The target is a bacterial ASCH domain-containing protein: MSVPPHLLPFWNEFLLATGTADHGRYYDVCIFGDSEKLADELADLVLRGVKRATAGSLWSYEDQGIRPPRPGDLSIVTAWPGQPLCIIETQAVDVVPYNEVTAEFAAVEGEGDGSLAYWLESHRRYFEQECARAGRQFDERMLLACEKFKVIYQPQPRMA

The starting design is an 85-residue minibinder: MSEWRMVNLARLREPGGRAALYERDGKLIDIRLYPRSVDVKADEGVSDEDVERVLRSFLKNTMNKPDEVVEKAIREVLEKRRAER

In silico complex, binder last:
Amino acid sequence: MSVPPHLLPFWNEFLLATGTADHGRYYDVCIFGDSEKLADELADLVLRGVKRATAGSLWSYEDQGIRPPRPGDLSIVTAWPGQPLCIIETQAVDVVPYNEVTAEFAAVEGEGDGSLAYWLESHRRYFEQECARAGRQFDERMLLACEKFKVIYQPQPRMA
Amino acid sequence: MSEWRMVNLARLREPGGRAALYERDGKLIDIRLYPRSVDVKADEGVSDEDVERVLRSFLKNTMNKPDEVVEKAIREVLEKRRAER
């Protein structure tokens, strides 16, 4: 997959500003959350370094015909409607059953109050809906790709 | 005549799916594609004809969906838009 043409200026700015050699590290363009409001809120948490993880169902990568991210992959995070905001680097990916996600991972993901209880409740809703949309039954033991990441590039948002 | 242009195509990470955004003359069409459903939101003033044209092109040409799936999705989206007006 290659960087979409409309995001090439942002990608090239990143390479230049950071001295990063491209070397095929681009993975994808992504948005967190399933609504414009949530996507804006989660992107803000990412930009502030509060949200440093995300979890996706392992089966959904297969259904979309893509591999899960792996350490070293670079992704462009966009707002809705599509403004590029930052570049994140995948640090680690662990395959973990939903019901075995830890309080440590929930805190690194940093959503809500950062608690495991909040994480399980909110993500159950997401995964139940995702399963239903795909004609699948939600199972508490379904495997998640639990990805940790960091922001490696963020442009200045305003002029002085 | 200006054309609708895809200005974003992204993976939704939680939950999984695709988000596509089209722009023309400052107006937006937002398409969210899930395995068995599609959701479309368009700015005020965007016609049903424009929504249909953009959605058809996205599903058929970008996402390679079969024609039967494409036409069913278009009918459902347009019915929903009419019900919301």

The binder's first strand pairs with the target strand around V29 and I31. The following loop reaches target K51, T54 and E130, while neighbouring binder strands cover target W80 and P81. All structures and outcomes here are computed, with no experimental check. Each mutant is made from the best design so far, called the template.

## Mutant 1: L12G and G17K

Binder L12 rests on target I31, and G17 grazes target Q64. What do L12G and G17K together do to complex formation?

It is predicted to be strongly disfavoured, and no reliable binding arrangement emerges. Glycine may loosen the first strand, or lysine may fit poorly at position 17; the pair cannot separate these effects.

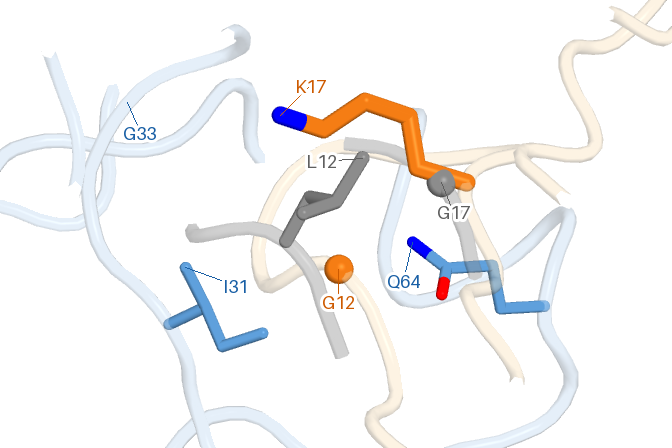
G17K and L12G on the template's pose near target I31, G33 and Q64, with old side chains gray, new ones orange and target residues blue. Only one of the repeated predictions is pictured each time, with dashes for its possible hydrogen bonds; the text counts only contacts that most of the models share.

## Mutant 2: E14Q

Binder E14 forms a salt bridge with target K51 but lies near the target's acidic E109 and E111. Does E14Q bind less well than the template?

No, predicted binding is about the same, and the template stays. Q14 hydrogen-bonds to target T54, E109 and H123. Relief from charge repulsion may offset the lost salt bridge.

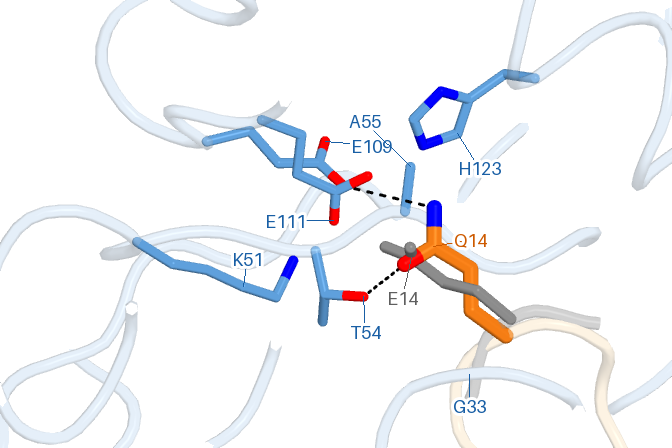
E14Q among target K51, T54, E109, E111 and H123.

## Mutant 3: N8E

Binder N8, in the first strand, hydrogen-bonds to target T78 and lies against G82. Does N8E deserve priority when choosing binders to make?

No, predicted binding falls, and the mutant cannot be placed with confidence. A longer, charged side chain probably suits this snug polar contact poorly.

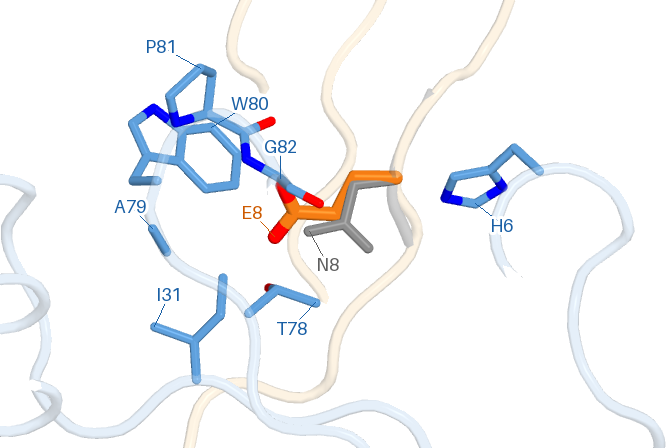
N8E on the template's pose near target T78, W80, P81 and G82.

## Mutant 4: L28R

Binder L28, in the third strand, makes no lasting target contact. Is L28R worse at binding than the template?

No, it is predicted to be far better and becomes the template. R28 forms a salt bridge with target E36, while binder N8 gains hydrogen bonds to the target backbone at A79 and W80. Arginine's reach and charge apparently extend the interface.

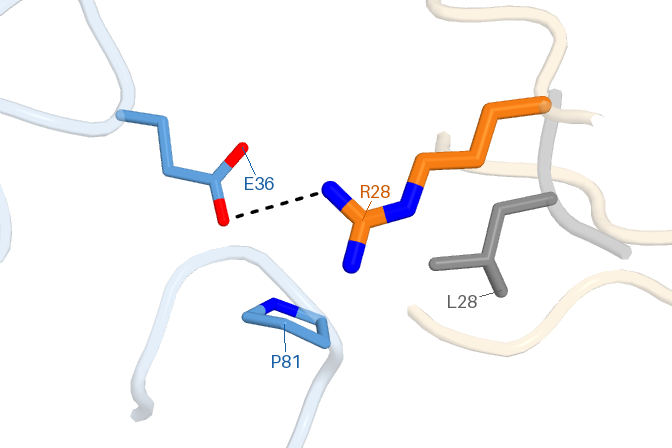
L28R beside target E36 and P81.

## Mutant 5: R13Q and E14M

Binder R13 forms salt bridges with target D28 and E147, and binder E14 with target K51. How do R13Q and E14M affect complex formation?

It is predicted to be disfavoured. Q13 keeps the backbone pairing with target I31, and M14 settles against target H123, Y126 and F127, but their salt bridges vanish. Since E14Q is tolerated, losing R13 is the likelier cause, though it is not isolated.

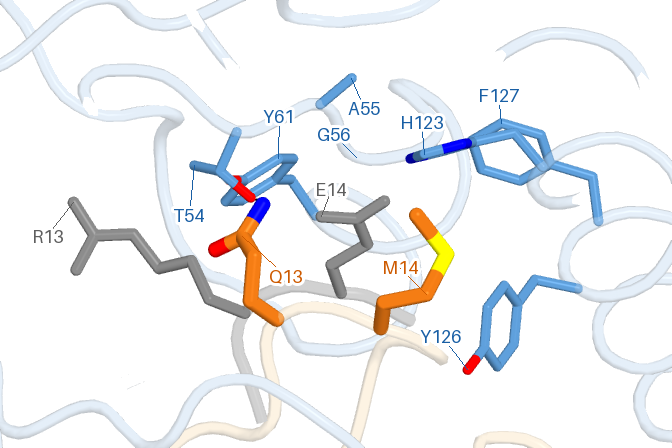
R13Q and E14M near target T54, Y61, H123, Y126 and F127.

## Mutant 6: R13V and R36P

Besides its salt bridges, binder R13 lies along target Y27, C30 and F32; binder R36, in a loop, touches target A134. Does R13V with R36P bind less well?

Yes, far less well in the prediction, with no dependable placement. Valine cannot replace arginine's charged contacts, and proline restricts the loop, so either could be responsible.

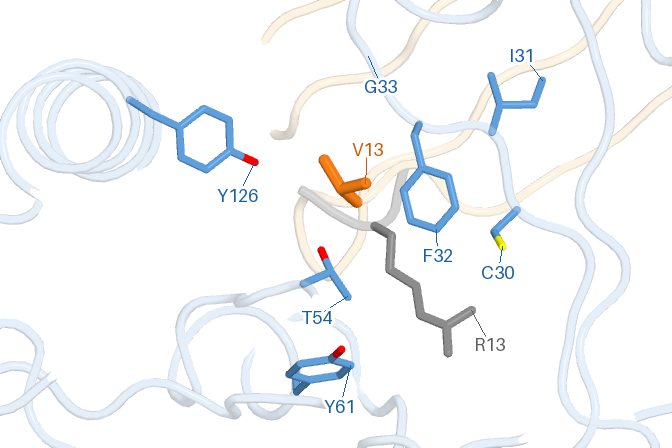
R13V near target C30, I31, F32 and Y61.

## Mutant 7: A10I and D30N

Binder A10 nestles against target V29, C30 and I31, while binder D30 hydrogen-bonds to target W80. Should A10I with D30N be prioritized?

No, predicted binding falls sharply, and the complex's geometry becomes uncertain. Isoleucine may crowd the paired strands, or asparagine may be a weaker partner for the tryptophan.

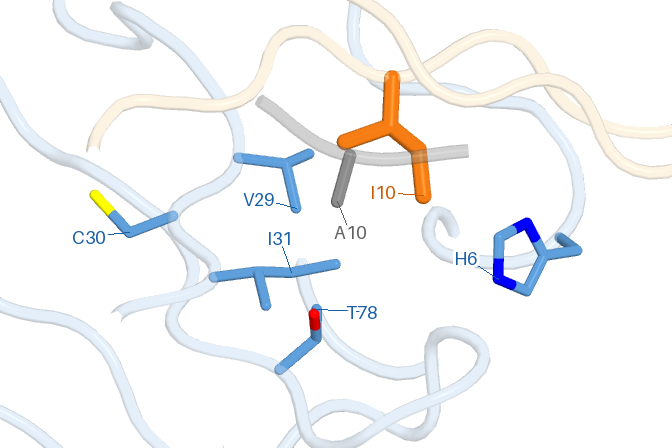
A10I beside target V29, C30, I31 and T78.

## Mutant 8: V7F and R28H

Binder V7 skims target H6, P81 and G82, and binder R28 pairs with target E36. Is V7F with R28H a worse binder?

Yes, it is predicted to be worse. F7 leans on target P81, but H28 holds no steady contact. Histidine is shorter and mostly uncharged, so the lost salt bridge plausibly outweighs the new packing.

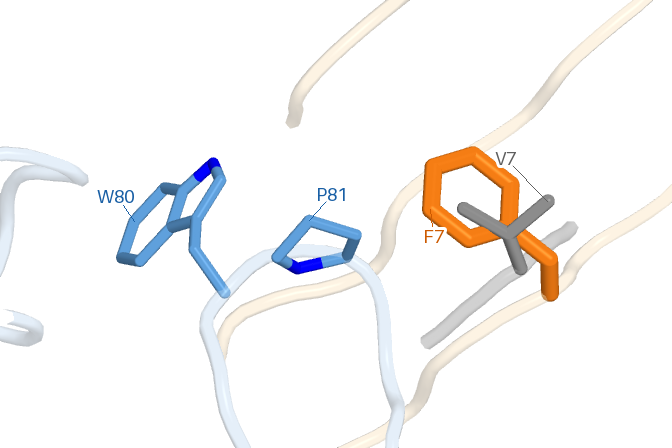
V7F beside target W80 and P81.

## Mutant 9: G17Q

Binder G17 begins the second strand and only brushes target Q64. What does G17Q do to complex formation?

It is predicted to be strongly disfavoured. Q17 still hardly meets Q64, but nearby contacts shift, and binder R13 loses its salt bridge to target D28. Glycine may permit a backbone shape that larger residues resist, which would also fit the mutant containing G17K.

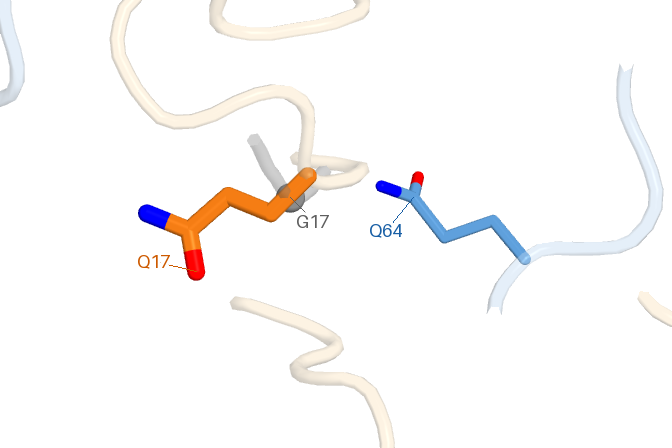
G17Q beside target Q64.

## Mutant 10: V7L

Binder V7 sits at the interface's edge, near target H6, P81 and G82. Does V7L bind less well than the template?

No, it is expected to bind about as well, and valine stays. Leucine makes the same glancing contacts, suggesting that its extra carbon finds little to pack against.

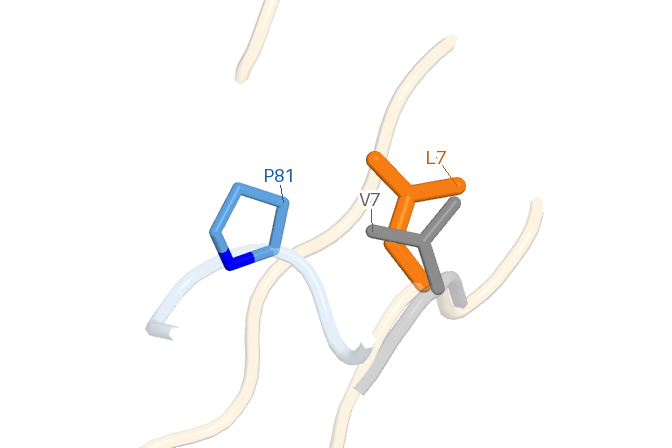
V7L beside target P81.

## Mutant 11: R11Q and R36G

Binder R11 forms a salt bridge with target D28 and backbone bonds with V29 and I31; binder R36 touches target A134. Is R11Q with R36G worth prioritizing?

Yes, predicted binding rises, making this the template. Q11 keeps the backbone pairing and hydrogen-bonds to target Y27 and D28. G36 makes little contact, but its neighbours P35 and S37 now meet target W59 and R133, respectively. Glycine may let this loop settle, although neither replacement is tested alone.

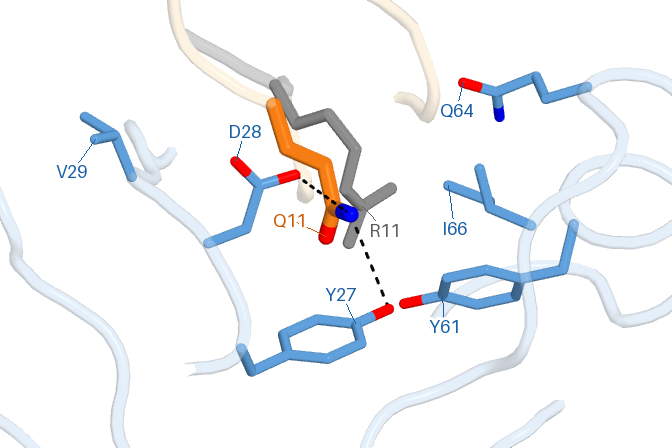
R11Q near target Y27, D28, V29 and I66.

## Mutant 12: Q11R and L21F

Binder Q11 hydrogen-bonds to target Y27 and D28, and binder L21, in the second strand, covers target W80 and P81. Is Q11R with L21F worse at binding?

No, it is predicted to be better, and both replacements enter the template. R11 regains its salt bridge, while F21 reaches target I31 as well as W80 and P81. The ring probably fills this hydrophobic patch more fully, though the restored arginine may also contribute.

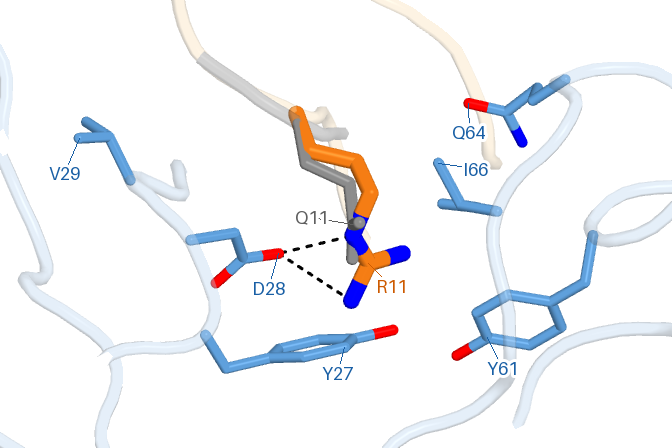
Q11R near target D28, V29, Y61 and I66.

## Mutant 13: R18A and F21R

Binder R18 lightly touches target Q64 and I66, and binder F21 spans target I31, W80 and P81. How does complex formation respond to R18A with F21R?

It is predicted to be strongly disfavoured. A18 has no persistent contact, and R21 retains only target P81. Placing a charge on the hydrophobic patch is a likely cost, but R18A may share the blame.

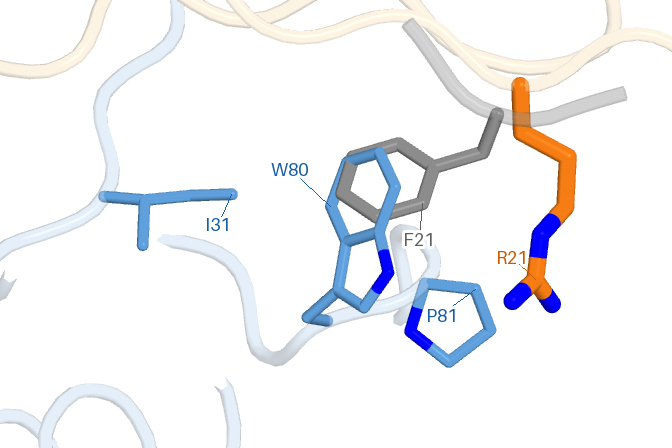
F21R beside target I31, W80 and P81.

## Mutant 14: P15G

Binder P15 lies in a loop against target D34, Y126 and E130. Does P15G bind less well?

No, modelled binding is about equal, and the template is kept. Proline's packing disappears, but the binder backbone at positions 14 and 15 now hydrogen-bonds to target Y126, perhaps compensating.

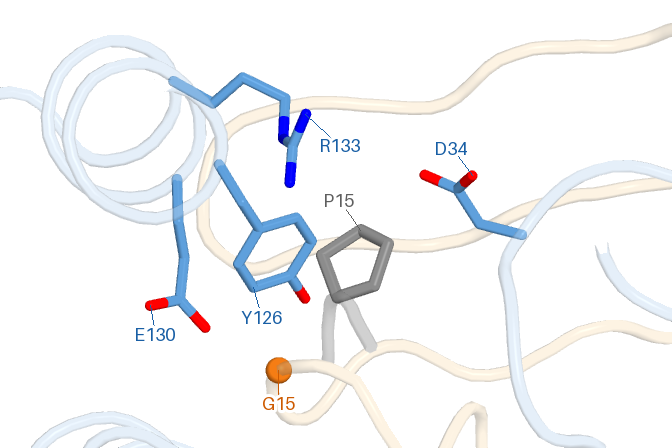
P15G near target D34, Y126, E130 and R133.

## Mutant 15: E14G and P15G

Binder E14 bonds to target K51 and T54, and both it and P15 rest against target Y126. Should E14G with P15G take priority?

There is no particular reason: predicted binding is essentially unchanged, so the template stays. Both glycines merely graze the target. The contacts do not explain this tolerance, which suggests that these side chains add little overall.

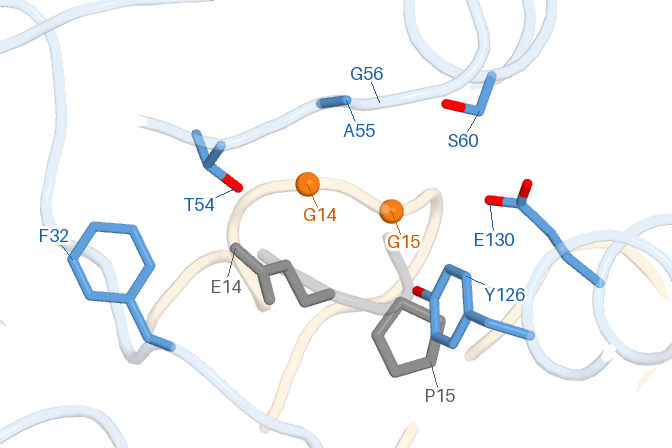
E14G and P15G near target T54, G56, Y126 and E130.

## What the predictions favour

The best design overall is mutant 12, which differs from the start by L21F, L28R and R36G and is predicted to bind far better: MSEWRMVNLARLREPGGRAAFYERDGKRIDIRLYPGSVDVKADEGVSDEDVERVLRSFLKNTMNKPDEVVEKAIREVLEKRRAER

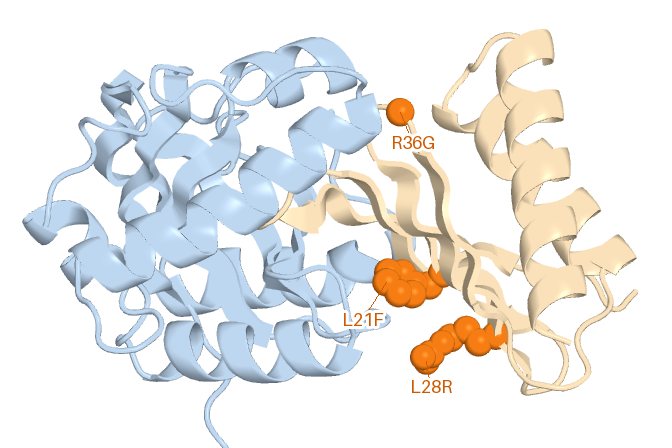
The final complex, with the target pale blue, the binder pale orange and side chains that differ from the start as orange spheres.

The predictions favour a binder strand paired with the target backbone at V29, I31 and G33. Along it, they favour neutral, polar N8 facing target T78, and R13 reaching target D28 and E147. Small A10 appears preferable, while position 11 accommodates arginine or glutamine.

Beyond that strand, the clearest predicted gain comes from a long, positive side chain at binder position 28, opposite target E36. Aromatic F21 and hydrogen-bonding D30 on the binder seem to suit the patch around target W80, and glycine seems to suit binder position 36. Support for these three, as for A10 and R13, comes only from paired replacements.

Binder positions 14 and 15 tolerate glycine, and position 7 tolerates leucine. The predictions argue against glutamate at 8 and against enlarging G17, and more tentatively against bulk at 10, charge at 21, or giving up the arginines at 13 and 28.